# Editing a minibinder against a thioredoxin domain-containing protein

The target is a thioredoxin domain-containing protein from an unclassified Novosphingobium.

Target sequence: MTVRLLAALMLATLAPTAVRADPAALDLTKYRGKVVMVDFWASWCGPCKQAFPFMAQLARHYPSGDLVVITVNEERQRAAGEVFLRQVRSNLPVIWDAEGAIGKTWTVNEMPTTLLFDRKGKMRFRHQGFVPANSGEYQAQLDALIKEH

Starting binder: GLSPAQQSIKERLLIYAEANDYSEEALIVIYEKLAEYAGENGLTMYEQQDIFDEVFEAVEAEQREAERRARRQ

The two are predicted to dock like this:
């Protein structure tokens, strides 16, 4: 009179697939509800130097509940990236992608590359290279994404 | 290994580094020169990364050797 409950439990054991813990990986789930700007860079990237002050300005401009700016360094030699960060005096968060796995996942073939994610974590805009004259486009896209619910 | 174009760029960058005593300031200029030379040769970002890794390793090794020499004196 006790065996029927065990069969139902076996059907309920569709365990979540064991995904490799976080593909080194740009895990944005903790930022749901916020727009996320992700910038891929390297110390040997000349235009990246100009992008950092602009990103710092964006991080200050928008309410802290609306925008998160994250940078991803693609270099094998972290010390090189640290030299660059001292030069540009950046306090923006850095993910160190020494194995290149994050950059590969997002098809980063040019630097800088900037990805804009909406409040639901969906990638909506991609920028390859940085040209200061295009800074207004970044702000217009961020404004639009921030206004979405 | 590096291609002939990459080897030529690496050699030019290391000559510059040596001329400036492998200083941190020289590394900053080397980043700019690498971007210029890579663009002139149509190199991918991965080819640029490979050059930079070899240049940075060589510069770092020279800085460490200079520090060891200074401590012995």

All structures and binding effects described here were computed, not measured.

## Variant 1: Y31A and F56K

Carrying Y31A and F56K, the binder was predicted to bind worse than the running best, at this point the starting design. The edits removed aromatic rings from its second and third helices. Neither design docked convincingly, so no contact explained the decline.

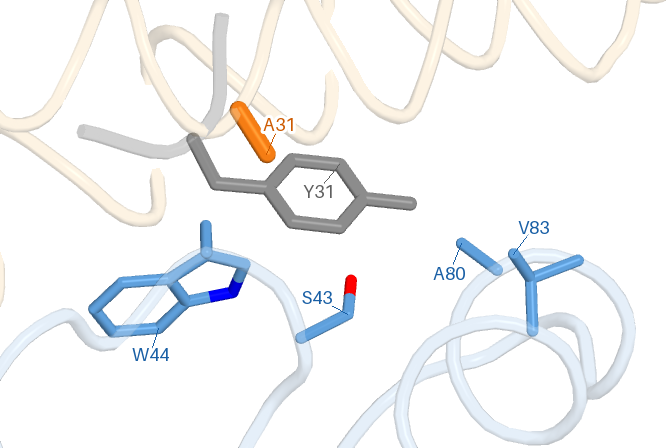
Y31A with target S43, W44, A80 and V83; in the close-ups, the old side chain is gray, the new one orange and the target's residues blue. These views use one predicted model apiece and draw its polar contacts as dashes; the text goes by what most predictions agree on, which may be fewer bonds.

## Variant 2: M45A

Consider M45A, which tended to worsen predicted binding. It cut a long, flexible side chain on the binder's third helix down to a methyl group. Lost hydrophobic surface may have mattered, but the docking remained too uncertain to tell.

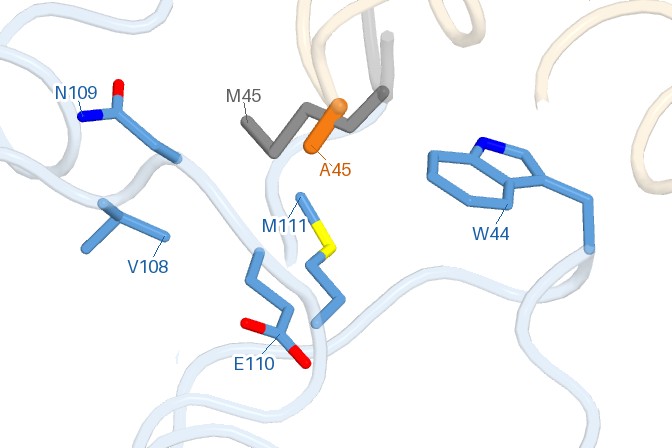
M45A with target W44, V108, N109, E110 and M111.

## Variant 3: E32R and Q49E

With E32R and Q49E applied, predicted binding was reduced. One edit reversed a charge on the binder's second helix, and the other added an acid to the third. Without a dependable model of the complex, I could not trace the loss to either.

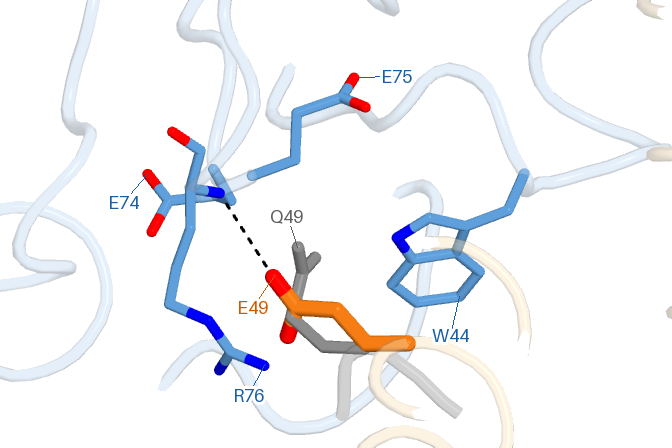
Q49E with target W44, E74, E75 and R76.

## Variant 4: Q49N and F52Y

The Q49N/F52Y variant bound the target worse in the model. Both were conservative changes to the third helix, shortening an amide side chain and adding a hydroxyl to a ring. The binder still had no settled position from which to read a cause.

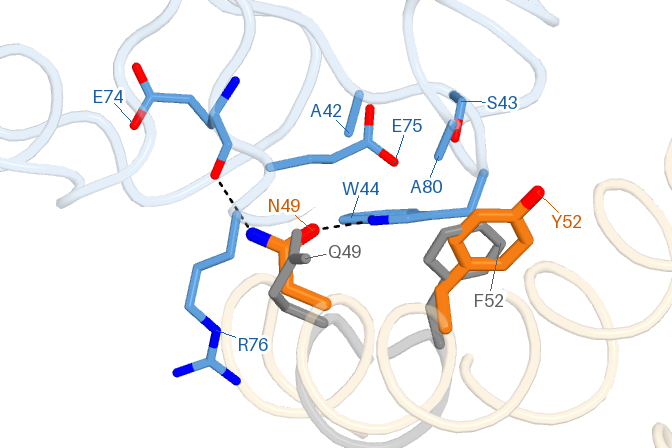
Q49N and F52Y with target residues including W44, E74, R76 and A80.

## Variant 5: E32S and F56K

The predicted grip of the E32S/F56K variant loosened, and its docking was again unresolved. Both pairs containing F56K had now fared poorly, hinting that lysine was a poor substitute for that ring, though it was never tested alone.

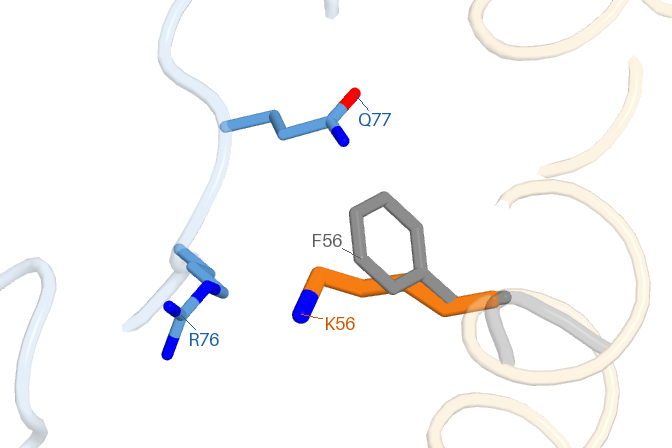
F56K with target R76 and Q77, the old binder superimposed on the new pose.

## Variant 6: E32D

Carrying E32D, the binder was expected to bind much like the running best. Whereas E32 could not be placed reliably, the shorter aspartate formed a salt bridge with target K49. That charge pair brought no clear advantage, and the starting design stayed in place.

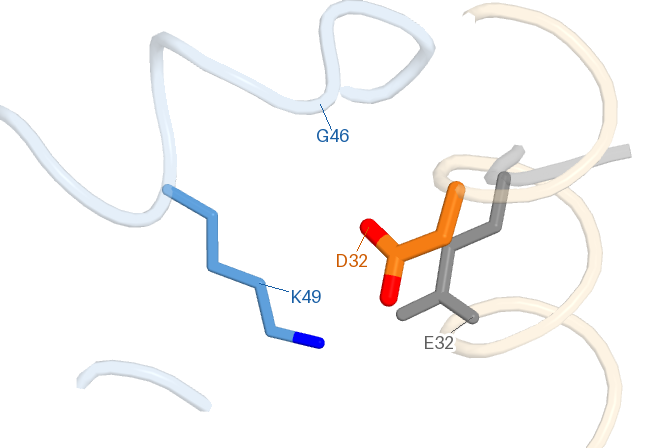
E32D with target G46 and K49.

## Variant 7: R12M

Consider R12M, which improved predicted binding and gave a new running best. The binder now docked in a defined way, yet M12, on its first helix, made no consistent contact with the target. Replacing a charged side chain with a hydrophobic one may have helped indirectly, but the contacts did not show how.

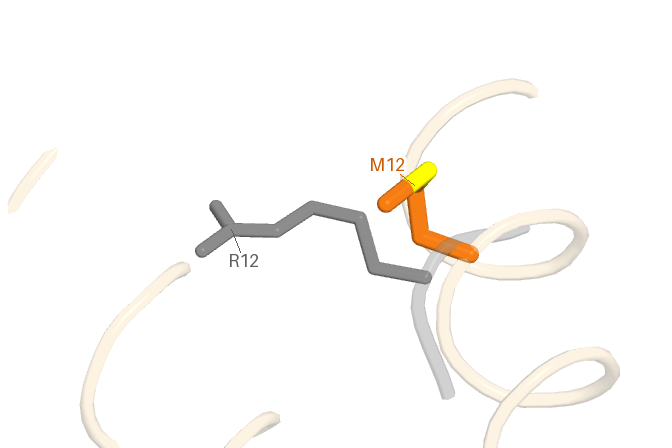
R12M, with no target residue close enough to be drawn.

## Variant 8: E24K and F56L

With E24K and F56L applied, predicted binding was sharply reduced. Binder E24, on the second helix, had rested against target V83 and formed a salt bridge with R86, while binder F56 had covered target Q77, A79 and A80. The variant lost that defined docking. Lysine could have repelled R86, and leucine offered less packing surface, so either edit might have been responsible.

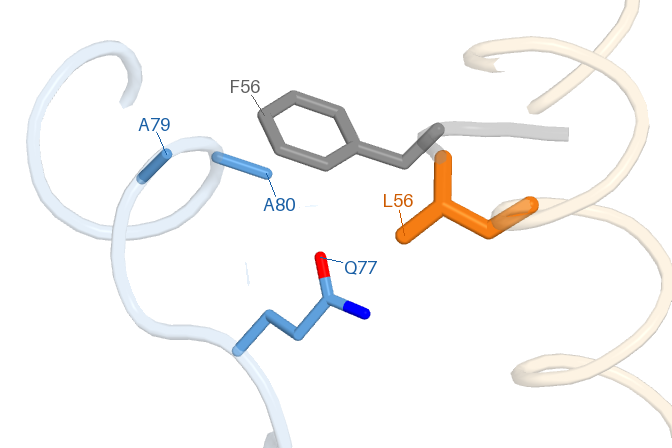
F56L with target Q77, A79 and A80.

## Variant 9: F56E

The F56E variant was predicted to bind the target far worse, and it could no longer be placed with confidence. The target's Q77, A79 and A80 offer an uncharged surface on which a ring can lie. A carboxylate there probably paid for shedding water without gaining a positive partner.

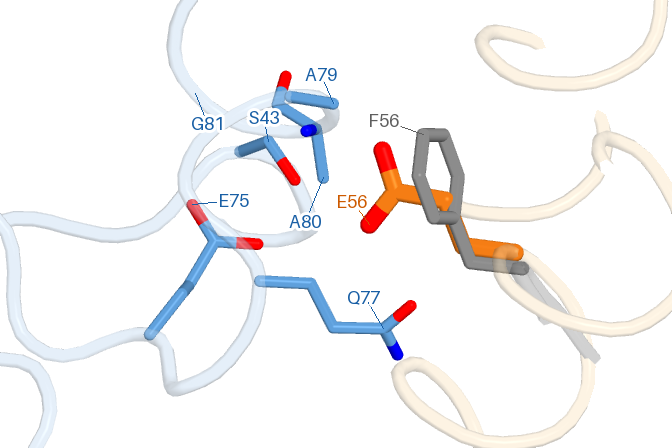
F56E with target residues including Q77, A79 and A80, the variant superimposed on the earlier design's pose.

## Variant 10: Q49K and F56Y

The modelled grip of the Q49K/F56Y variant tightened, and both edits were carried forward. Binder K49 lay against target W44, as the glutamine had. Y56 kept an aromatic ring on target Q77 and A80 but no longer reached A79.

Elsewhere, binder Y31 left target W44 to pack against V83 and F84 and hydrogen-bond to the A80 backbone. Binder Y46 lost its hydrogen bond to the target's V108 backbone, and binder D50 its salt bridge with target R76. The gain may have come from this reseating, and neither edit could be credited alone.

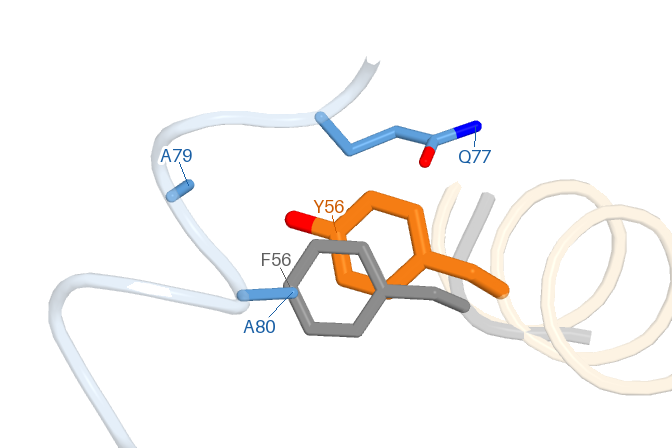
F56Y with target Q77, A79 and A80.

## Variant 11: M45I and Y46F

Carrying M45I and Y46F, the binder was predicted to bind far worse than the running best. Binder M45 had nestled against target W44 and the loop residues N109, E110 and M111, with binder Y46 also leaning on N109. No reliable docking survived. A shorter, branched isoleucine might not follow that surface as methionine did, although the missing tyrosine hydroxyl was also a candidate.

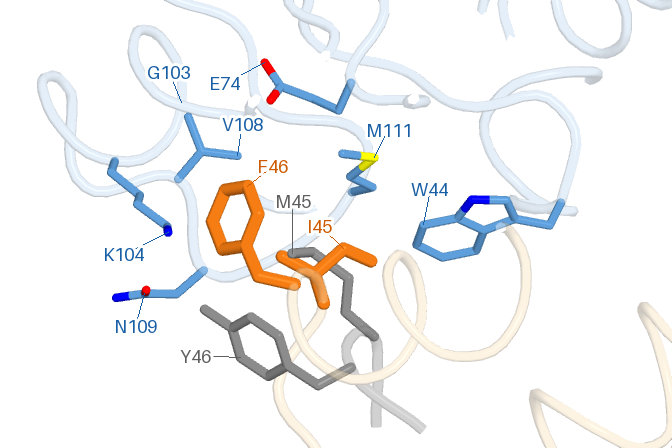
M45I and Y46F with target residues including W44, V108, N109 and M111.

## Variant 12: L34M and M45I

Consider L34M with M45I, a pair that greatly worsened predicted binding and left the docking uncertain. Binder L34, on the second helix, had only grazed target W44, whereas M45 was well engaged. Since M45I was shared with the previous variant, I suspected it most, though it was not isolated.

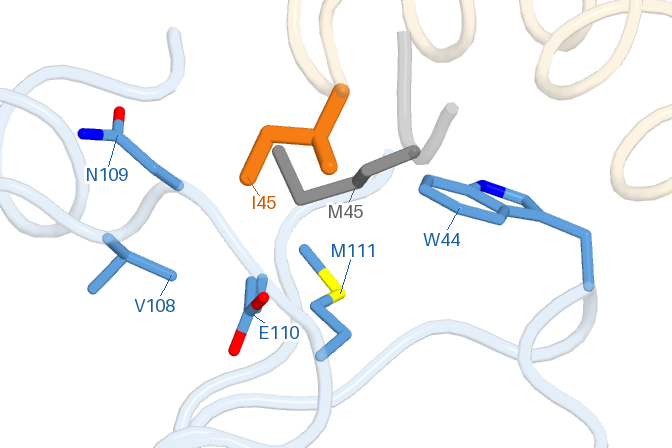
M45I with target W44, V108, N109, E110 and M111.

## Variant 13: Y31E

With Y31E applied, computed binding was greatly reduced, and the binder lost its defined position. The tyrosine had packed against target S43, V83 and F84 and hydrogen-bonded to the A80 backbone. Glutamate presumably could not replace the ring on this largely hydrophobic patch.

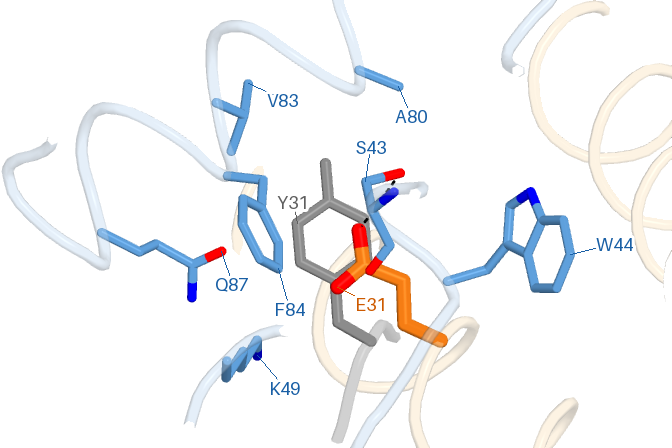
Y31E with target residues including S43, A80, V83 and F84.

## Variant 14: A35G and Y56F

The A35G/Y56F variant bound the target far worse in the model, with no trustworthy docking. Binder A35 had just brushed target G46, and Y56 had rested on target Q77 and A80. Phenylalanine had occupied that site in an earlier docked design, so glycine destabilizing the second helix was plausible. A role for the tyrosine hydroxyl could not be excluded.

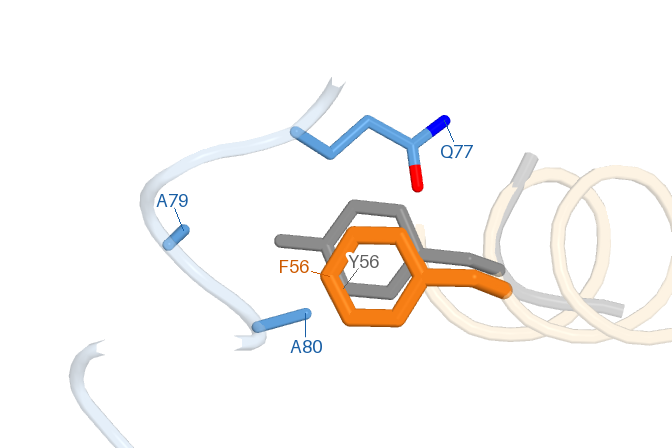
Y56F with target Q77, A79 and A80.

## Variant 15: Y37L and N41E

The predicted grip of the Y37L/N41E variant tightened greatly, making it the running best. Neither binder position, 37 on the second helix or 41 in the following loop, touched the target consistently before or after.

The binder did shift, however. Its M12 now packed against target S43, W44 and V83, while its E24 left target V83 and R86 and its I28 left target Q87. The first helix thus took over from the second, presumably through an indirect effect that I could not assign to either edit.

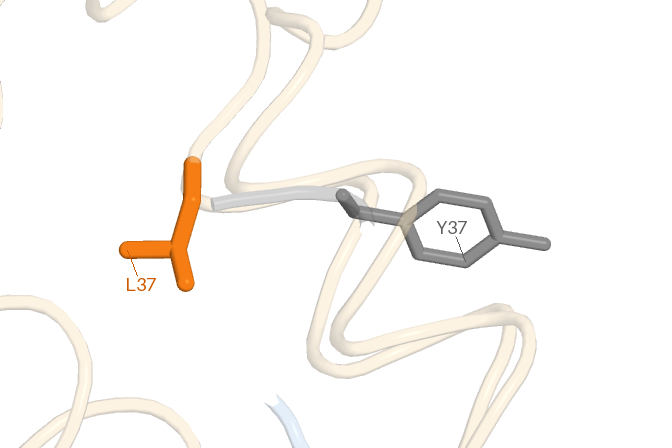
Y37L, the old binder superimposed on the new pose, with no target residue close enough to be drawn.

## Variant 16: Y56H

Carrying Y56H, the binder was expected to bind far worse than the running best. Histidine still touched target Q77, as tyrosine had, but binder F52, a helical turn away, lost its own contact with Q77. The smaller, more polar ring may have supported the neighbouring packing less well.

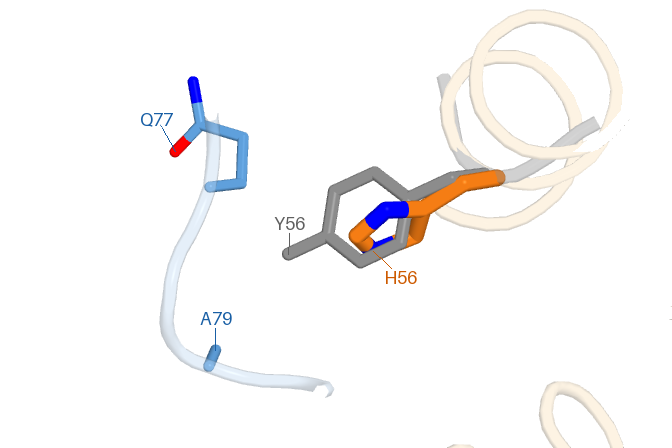
Y56H with target Q77 and A79.

## Variant 17: K49Y

Consider K49Y, which tended to worsen predicted binding. The tyrosine kept the lysine's packing against target W44, reached E74 and E75, and hydrogen-bonded to the E74 backbone. These added contacts did not explain the decline. Perhaps a positive charge near those glutamates had been useful, although the lysine had formed no salt bridge.

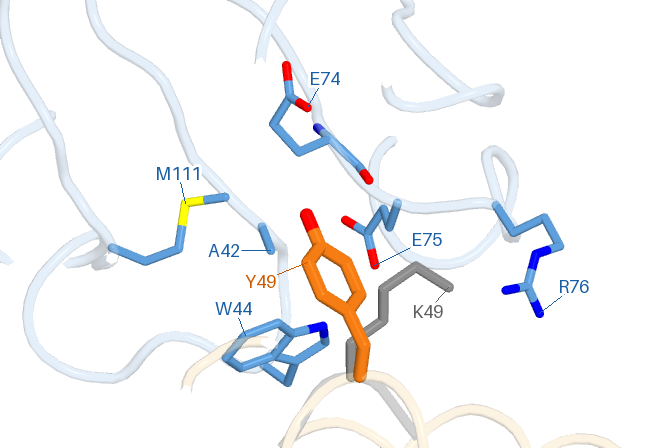
K49Y with target residues including W44, E74 and E75.

## Variant 18: Y46F

With Y46F applied, predicted binding was maintained, and the running best kept its tyrosine. Binder Y46 had hydrogen-bonded to target N109 and the V108 backbone, whereas phenylalanine simply packed against N109. Those bonds evidently added little. This pointed further toward M45I in variant 11, although the binder had since shifted.

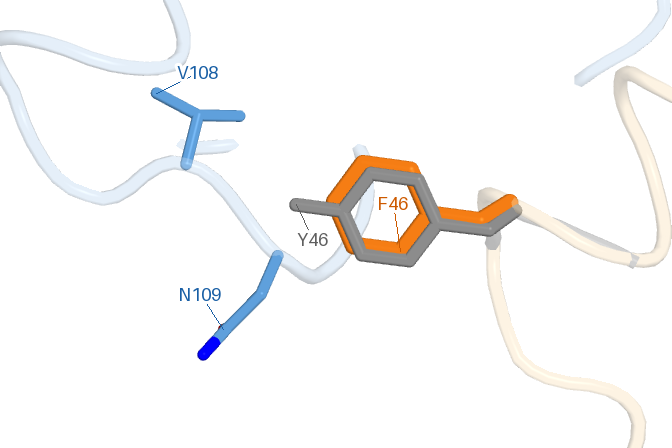
Y46F with target V108 and N109.

## Variant 19: S8L and K49R

The S8L/K49R variant was predicted to bind the target far worse and no longer docked convincingly. Binder S8, on the first helix, had lightly touched target W44 and G46, and binder K49 had lain against W44. Arginine preserved the charge, but both replacements were bulkier, so either might have crowded the tryptophan.

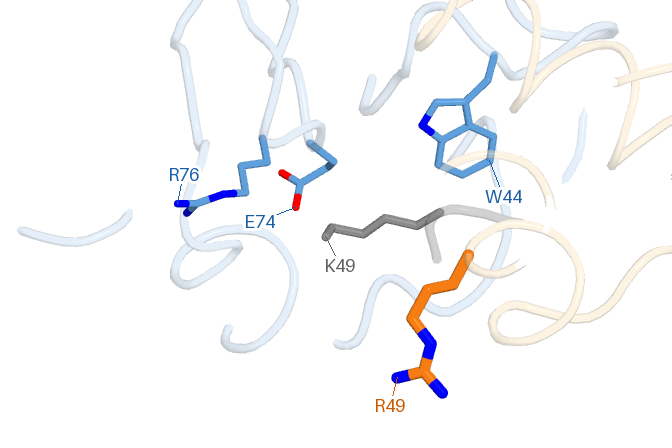
K49R with target W44, E74 and R76, the variant superimposed on the earlier design's pose.

## The best design

Variant 15 was the best overall, carrying R12M, Y37L, N41E, Q49K and F56Y. It had a confidently modelled interface and was predicted to bind far better than the starting design.

Final binder: GLSPAQQSIKEMLLIYAEANDYSEEALIVIYEKLAELAGEEGLTMYEQKDIFDEVYEAVEAEQREAERRARRQ

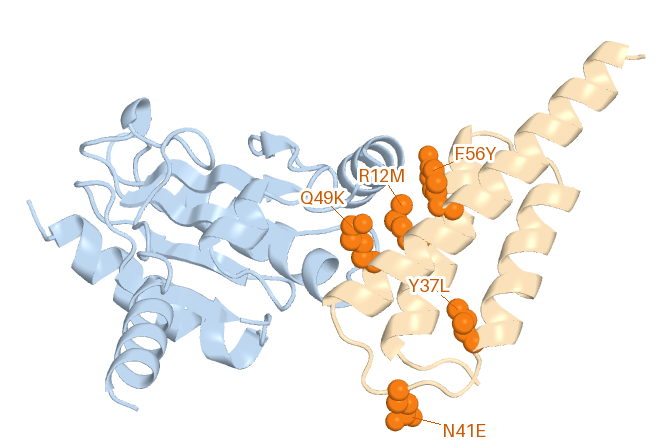
The whole final complex, with the target pale blue, the binder pale orange and the side chains that differ from the start as orange spheres.

## What this target wants

The predictions favor hydrophobic and aromatic packing around target W44 and the target helix spanning A79 to Q87. On the binder's first helix, M12 covered target S43, W44, V83 and F84, supported by I15, Y16 and A19 along that target helix. On the binder's third helix, Q48, K49 and F52 lay against W44, with F52 also reaching target Q77 and A80.

They also favor a flexible methionine at binder 45 against the target's V108–M111 loop, a large aromatic ring at binder 56 against target Q77, and lysine over tyrosine at binder 49. Either tyrosine or phenylalanine suited binder 46. L37 and E41 are best kept together, despite lying outside the interface.

The models argue against acids on uncharged packing surfaces, histidine at binder 56, alanine and probably isoleucine at binder 45 and, more tentatively, extra bulk beside target W44. Adding a salt bridge or hydrogen bond was not in itself enough to improve predicted binding.